# Mutating a nanobody against a HEPN domain protein

The target is a HEPN domain-containing protein from Nitrobacteraceae. The binder is a 117-residue nanobody directed at a helical, largely acidic patch on its surface.

Target sequence: MADLNYVWEKFSTAIYSLAGNGPMRERLRSAYLSFHPVRIADFDDDPEMQADYREIMDRLTAWSEGYPGEGKVPSTLRQMNDEEADEVADLIIDFCFSVARARIEQARNSRT

Starting nanobody: QVQLQESGGGLVQPGGSLRLSCAASGFALISHPMRWYRQAPGEEREFVAFIGSYTDLTNYADSVKGRFTISRDNGKNTLYLQMNSLKPEDTAVYFCVAHLRKMNYSWGQGTQVTVSS

Predicted structure:
Amino acid sequence: MADLNYVWEKFSTAIYSLAGNGPMRERLRSAYLSFHPVRIADFDDDPEMQADYREIMDRLTAWSEGYPGEGKVPSTLRQMNDEEADEVADLIIDFCFSVARARIEQARNSRT
Amino acid sequence: QVQLQESGGGLVQPGGSLRLSCAASGFALISHPMRWYRQAPGEEREFVAFIGSYTDLTNYADSVKGRFTISRDNGKNTLYLQMNSLKPEDTAVYFCVAHLRKMNYSWGQGTQVTVSS
């Protein structure tokens, strides 16, 4: 069973970074630092949520490193334009709602 | 404006194959995540397959892994679901779905797949 409380903690915190100040690429970097510990295995029993999470990570790792040791996420963010960054922010926000909905459903199914 | 039209459903014997198509208009398929869902009578809709925007990253429900393949032809603006080794449990109405902007989803009308002797 997925640990949706852990995922919720990480993605809900990421939302505060997106609501912050500055260029979206910088806010996405901060948001990523909040949820980067989340792994695809945290959704082993939910292939639909796995797909949503994979889209986010694929967008954030789309480019090879630009400098040695830079990392795929920083390199990708540096190369994004504003529209691409806004699209990724939308995906993160949508995913956060999906996690919240799944948490409610998980709580309902655990009641006797 | 935005429209999705599924086709290619039908009656097939167990072990058979079908290819579903989903023609999209009003938007470019490549720029949006695309999904297939299915719904059997009396059941809730079930996720089947996903293809990501631009990257062609895919994900599948466990029940169809190794048997179904999602793909697209961006030149024809058409999404596909290749279904092999079909089982009676695959009987359902299949829907293609586009994740547009924000929480906006567009659904096709559905195409019936029936797997029976």
């Amino acid at each position: 069973m997925a640990d949706l409380n852990y995922v919720w903690e990480k993605f809900s915190t990421a939302i505060y970074s997106l609501a912050g100040n500055g260029p979206m690429r910088e806010r996405l970097r901060s948001a990523y630092l909040s949820f980067h510990p989340v792994r695809i295995a945290d959704f082993d029993d939910d292939p639909e949520m796995q797909a949503d999470y994979r889209e986010i990570m694929d967008r954030l790792t789309a480019w090879s490193e630009g400098y040695p040791g830079e990392g795929k996420v920083p390199s990708t963010l540096r190369q994004m334009n504003d529209e691409e960054a806004d699209e990724v922010a939308d995906l993160i926000i949508d995913f956060c709602f999906s996690v919240a909905r799944a948490r409610i459903e998980q709580a309902r199914n655990s009641r006797t | 404006q935005v429209q999705l039209q599924e086709s290619g459903g039908g009656l097939v014997q167990p072990g058979g194959s079908l290819r579903l198509s989903c023609a999209a208009s009003g938007f470019a398929l490549i720029s949006h995540p695309m999904r297939w869902y299915r719904q059997a009578p009396g059941e809730e809709r079930e996720f089947v397959a996903f293809i990501g925007s631009y990257t062609d990253l895919t994900n599948y429900a466990d029940s169809v892994k190794g048997r179904f393949t999602i793909s697209r032809d961006n030149g024809k603006n058409t999404l596909y679901l290749q279904m092999n080794s079909l089982k009676p449990e695959d009987t359902a109405v299949y829907f293609c779905v586009a994740h547009l902007r924000k929480m906006n989803y567009s659904w096709g009308q559905g195409t019936q797949v029936t797997v029976s002797s």

The site has two parts: one runs from target Pro47 to Arg59 and initially meets the nanobody's CDR1, CDR2 and framework, while the other spans target Glu87 to Phe97 and faces CDR3. Numbering is sequential along each chain and follows no antibody scheme.

All structures and binding effects here are computed, not measured. Every mutation is in the nanobody, and each design is compared with the working design, meaning the best one up to that point.

## 1. Gly52Ile, Asn59Gly and Lys102Gly

This combination is predicted to be strongly deleterious, and the nanobody cannot be placed reliably. In CDR2, Asn59 originally hydrogen-bonds to target Arg54 and the Pro47 backbone, which a glycine has no side chain to do. Gly52 only grazes target Glu55, as CDR3's Lys102 does Asp90 and Asp94. Lost bonds or crowding from isoleucine could be responsible. The starting nanobody remains the working design.

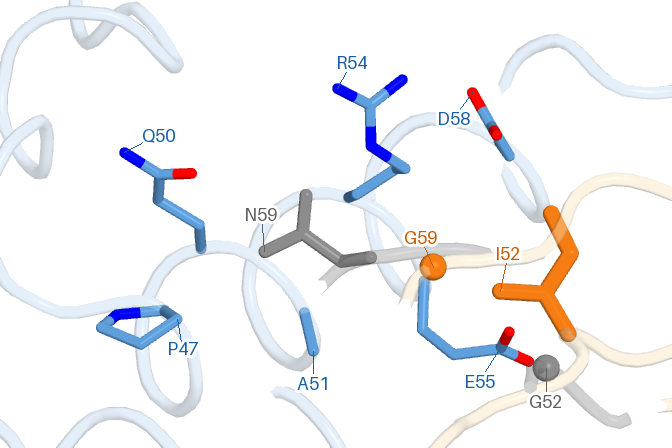
Asn59Gly and Gly52Ile near target Pro47, Arg54 and Glu55, with old side chains gray, new ones orange and target residues blue. Here and below, any dashes link polar atoms that lie close in one sampled model; a bond that most other predictions lack is treated as absent in the text.

## 2. Phe50Glu and Ser53Thr

The pair is predicted to be highly deleterious and is dropped. No trustworthy complex emerges. In the working design's CDR2, Phe50 rests against target Ala51 and Glu55, while Ser53 hydrogen-bonds to Glu55 and Arg59. A glutamate facing an acidic helix is a plausible culprit, though threonine's extra methyl group may also interfere.

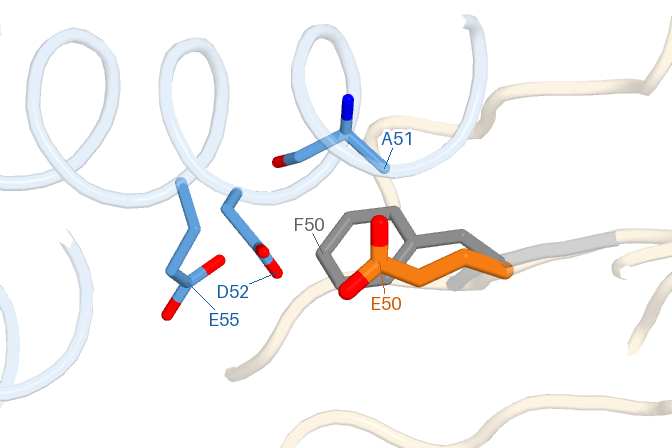
Phe50Glu, laid onto the earlier pose, with target Ala51, Asp52 and Glu55.

## 3. Thr55Val, Leu57Ile and His99Ile

These three are predicted to be deleterious and are not kept. The new pose is uncertain, but the old one shows what is at stake: Thr55 in CDR2 hydrogen-bonds to target Asp58, and His99 in CDR3 to Asp94. Neither hydrophobic replacement can do that. Leu57, lying against target Arg54 and Asp58, changes shape too, so no single cause stands out.

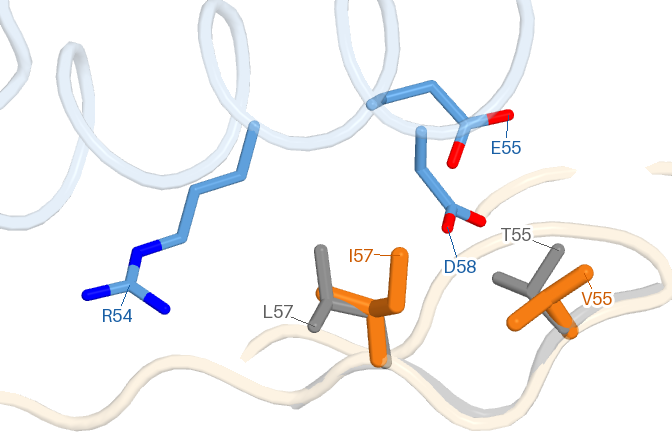
Leu57Ile and Thr55Val, overlaid on the earlier pose, near target Arg54, Glu55 and Asp58.

## 4. Leu57Ser and Arg101Trp

Together these are predicted to be strongly beneficial. Ser57 trades leucine's packing for a hydrogen bond to target Asp58. In CDR3, Arg101 hardly reaches target Asp90, whereas Trp101 lies across Glu87, Asp90 and Leu91. The broad indole ring can cover both a leucine and the carbon portions of acidic side chains. Nanobody Tyr105 also gains a hydrogen bond to target Asp94. Either mutation may contribute, and both enter the working design.

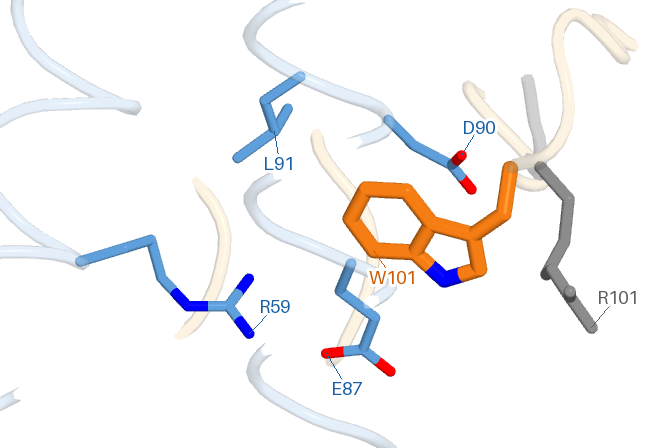
Arg101Trp with target Arg59, Glu87, Asp90 and Leu91.

## 5. Gly52Pro

Proline here is predicted to be deleterious. Like the glycine, it only brushes target Glu55, adding a faint contact with Asp58, while nanobody Asn59 loses a hydrogen bond to target Gln50. Proline's restricted backbone may disturb CDR2 with little in return. Gly52 stays.

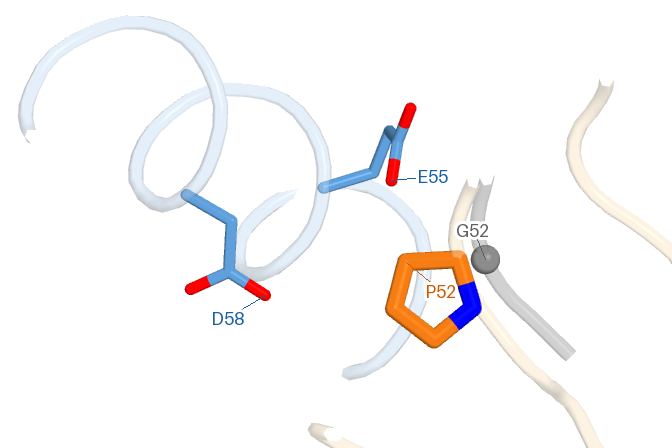
Gly52Pro beside target Glu55 and Asp58.

## 6. Ser57Arg and Tyr105Asn

A strongly deleterious effect is predicted, and neither mutation is carried forward. The complex can no longer be modelled with confidence. Ser57 had bonded to target Asp58, and Tyr105 had both bonded to and leaned against Asp94. Arginine may be awkward beside target Arg54, or asparagine too short to replace tyrosine.

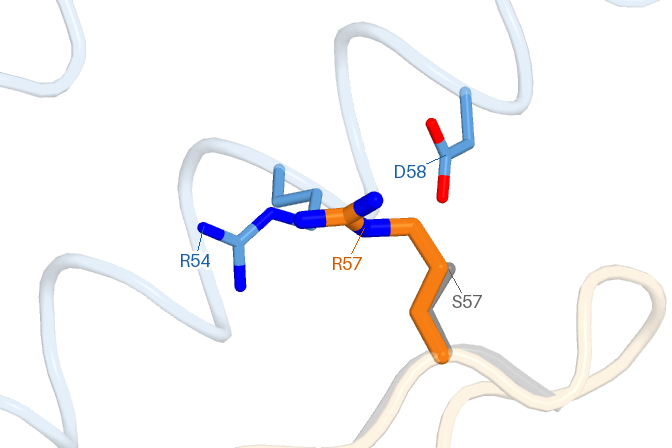
Ser57Arg, placed on the earlier pose, with target Arg54 and Asp58.

## 7. Ser53Gly

Removing this side chain is predicted to be deleterious. Ser53 hydrogen-bonds to target Glu55 and Arg59, while Gly53 makes only a backbone bond to Asp58, and the nanobody shifts. New contacts appear, including a salt bridge from its Arg35 to target Glu55, but Ser57 lets go of target Asp58 and Trp101 of Leu91. The serine, which is retained, seems to hold the nanobody in register.

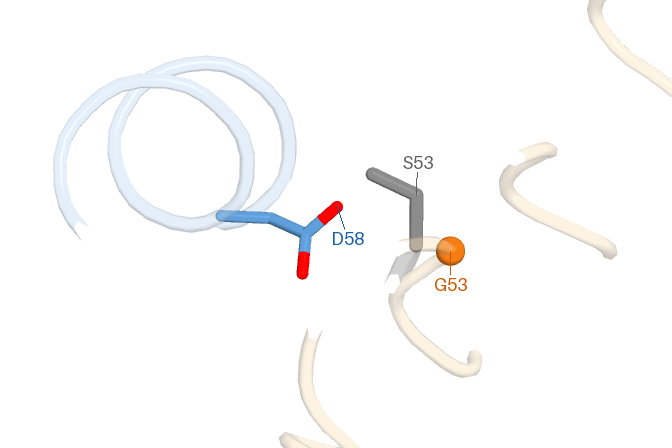
Ser53Gly near target Asp58, with the old binder laid onto the new pose.

## 8. Trp101Lys

Lysine is predicted to be deleterious, so Trp101 stays. The ring's contact with target Glu87, Asp90 and Leu91 shrinks to a glancing touch on Asp90, although nanobody Tyr54 now meets target Arg59. This single mutation suggests that covering the surface matters more here than complementing its charge.

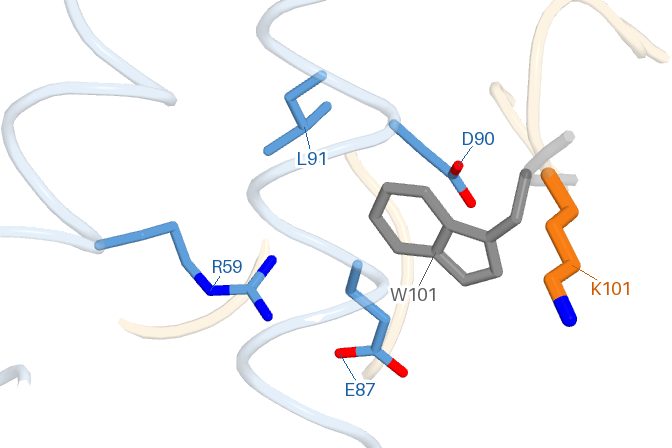
Trp101Lys with target Arg59, Glu87, Asp90 and Leu91.

## 9. Ser53Pro

This substitution is predicted to be severely deleterious and is discarded. It yields no dependable binding mode. Ser53 uses both backbone and side chain to engage target Glu55, and also bonds to Arg59. Proline has neither a hydroxyl nor a backbone NH, which may explain why it is so poorly tolerated.

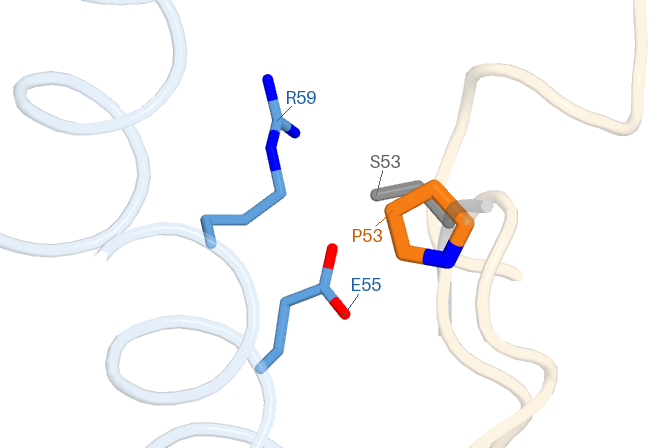
Ser53Pro, superimposed on the earlier pose, with target Glu55 and Arg59.

## 10. Arg35Tyr

Tyrosine at this CDR1 position is predicted to be strongly deleterious, leaving the nanobody's placement unresolved. Arg35 forms a salt bridge with target Asp52, near Glu48, and a neutral ring cannot reproduce it. Here a positive charge does appear important, and the arginine remains.

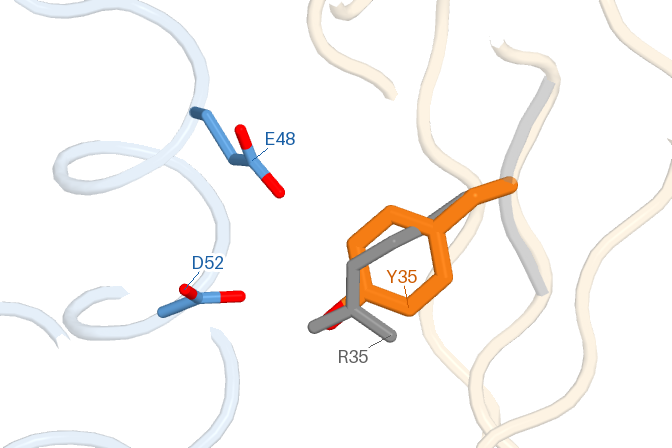
Arg35Tyr, laid onto the earlier pose, with target Glu48 and Asp52.

## 11. Ser57His

Histidine is predicted to be beneficial and joins the working design. The serine's hydrogen bond to target Asp58 gives way to a ring nestled against Arg54 and Glu55. A flat, polar side chain plausibly suits these charged neighbours. The gain comes despite nanobody Tyr37 losing its packing against target Glu48, and Asn59 against Ala51.

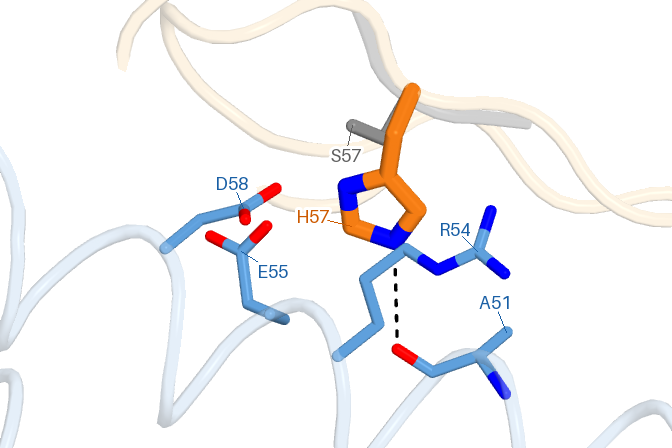
Ser57His with target Ala51, Arg54, Glu55 and Asp58.

## 12. Gly52Asp and Tyr105Leu

The two together are predicted to be highly deleterious and are set aside. No credible pose is found. Leucine cannot keep Tyr105's hydrogen bond to target Asp94, and replacing the nanobody's Gly52 with aspartate would bring negative charge close to target Glu55. Either change could account for the result.

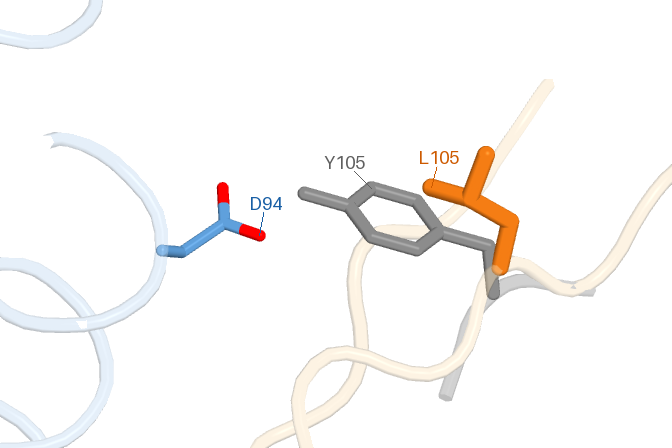
Tyr105Leu, overlaid on the earlier pose, beside target Asp94.

## 13. His57Ile

Isoleucine is predicted to be strongly deleterious, so His57 is kept. The side chain contacts target Arg54 and Asp58 instead of Arg54 and Glu55. Nanobody Tyr37, Phe50 and Asn59 gain some packing, but Arg35 loses the salt bridge it has to target Glu48 in the working design. A branched hydrocarbon may suit this charged surface poorly, though the contacts do not fully explain so large a drop.

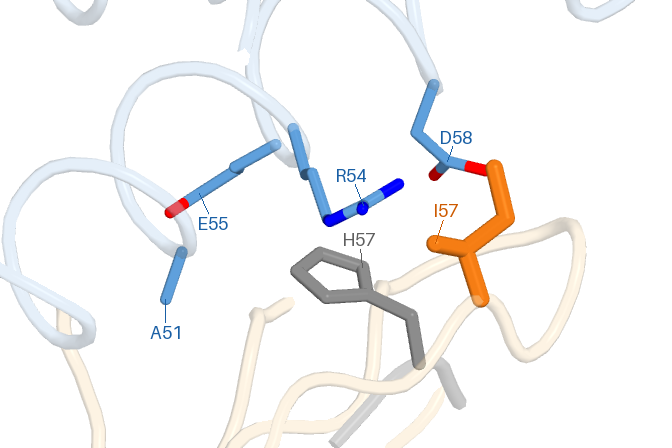
His57Ile with target Ala51, Arg54, Glu55 and Asp58.

## 14. Met103Phe

This CDR3 mutation is predicted to be neutral. Met103 sits against target Asp94 and Phe97. Phe103 keeps the first contact, loses the second and makes a backbone hydrogen bond to Asp90. The changes seem to cancel, and the working design keeps methionine.

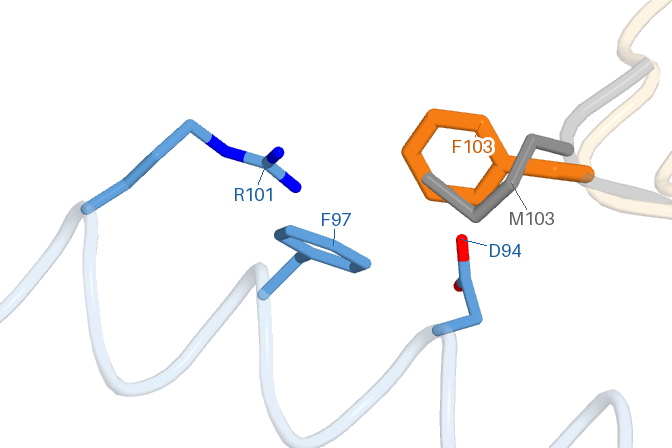
Met103Phe with target Asp94, Phe97 and Arg101.

## 15. Arg35Lys, Phe50Trp and His57Ser

This set is predicted to be beneficial and becomes the working design. Lys35 preserves the salt bridges to target Glu48 and Asp52. Where Phe50 reached only target Ala51, Trp50 spreads over Ala51, Arg54 and Glu55 and hydrogen-bonds to Glu55, something its indole NH allows. Ser57 restores the bond to target Asp58. Elsewhere, nanobody Thr58 gains a backbone bond to target Arg54, while Tyr37 and Tyr54 settle against Glu48 and Arg59 respectively.

Trp50 now covers the target residues that His57 had contacted, which may be why serine suffices again. None of the three mutations is isolated in this background, however.

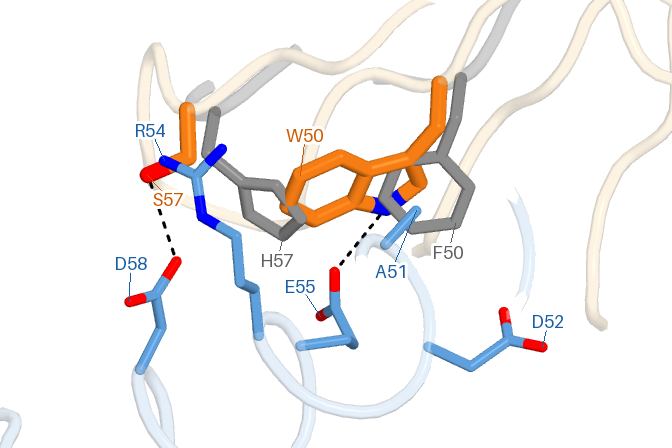
Phe50Trp and His57Ser with target Ala51, Arg54, Glu55 and Asp58.

## 16. Trp50Phe, His99Arg and Trp101Arg

The combination is predicted to be deleterious and is not adopted. Arg99 turns histidine's hydrogen bond with target Asp94 into a salt bridge and also reaches Asp90 and Leu91. Nanobody Arg101 forms a salt bridge with target Asp90 and touches Asp86 and Glu87, but leaves Leu91. Meanwhile, Phe50 retains only target Ala51, and Ser53 and Ser57 lose their bonds to Arg59 and Asp58 respectively. The added salt bridges apparently do not make up for these losses.

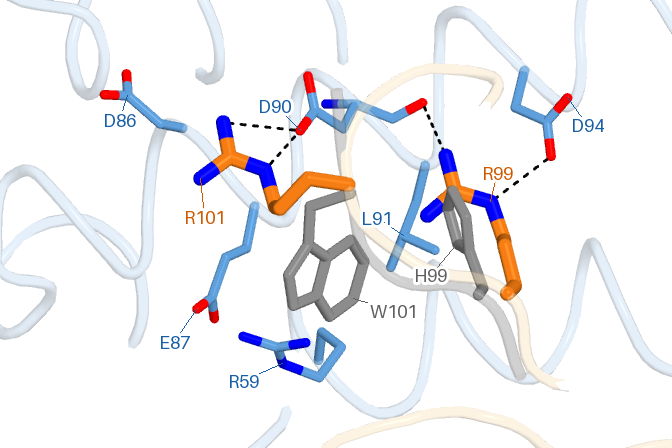
Trp101Arg and His99Arg with target Asp86, Glu87, Asp90, Leu91 and Asp94.

## What this target wants from a binder

Design 15 is the best overall, with a confidently modelled interface and far better predicted binding than the start. Its net mutations are Arg35Lys, Phe50Trp, Leu57Ser and Arg101Trp.

Final nanobody: QVQLQESGGGLVQPGGSLRLSCAASGFALISHPMKWYRQAPGEEREFVAWIGSYTDSTNYADSVKGRFTISRDNGKNTLYLQMNSLKPEDTAVYFCVAHLWKMNYSWGQGTQVTVSS

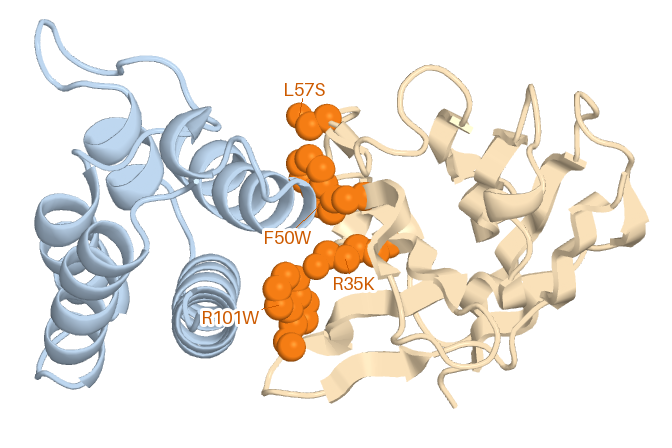
The final complex, with the target pale blue, the nanobody pale orange and side chains that differ from the start as orange spheres.

On the first part of the site, the predictions favor lysine or arginine at nanobody position 35, facing target Glu48 and Asp52, and serine at 53, bonded to Glu55 and Arg59. Position 57 does best with a polar residue: histidine alongside Phe50, or serine in the final combination with Trp50. Framework Tyr37 and Phe47, along with Asn59, hold the area around target Pro47 and Glu48, though their individual contributions are untested.

On the second part, the predictions favor tryptophan at nanobody position 101, covering target Glu87, Asp90 and Leu91. His99 and Tyr105 supply hydrogen bonds to target Asp94, and position 103 accepts methionine or phenylalanine.

The predictions argue against proline at nanobody positions 52 and 53, glycine at 53, tyrosine at 35, isoleucine at 57 and lysine at 101. Acidic residues near target Glu55 also look risky, although they appear only in combinations. Acidic as this site is, the predictions favor broad rings and well-placed hydrogen bonds over simply adding positive charge.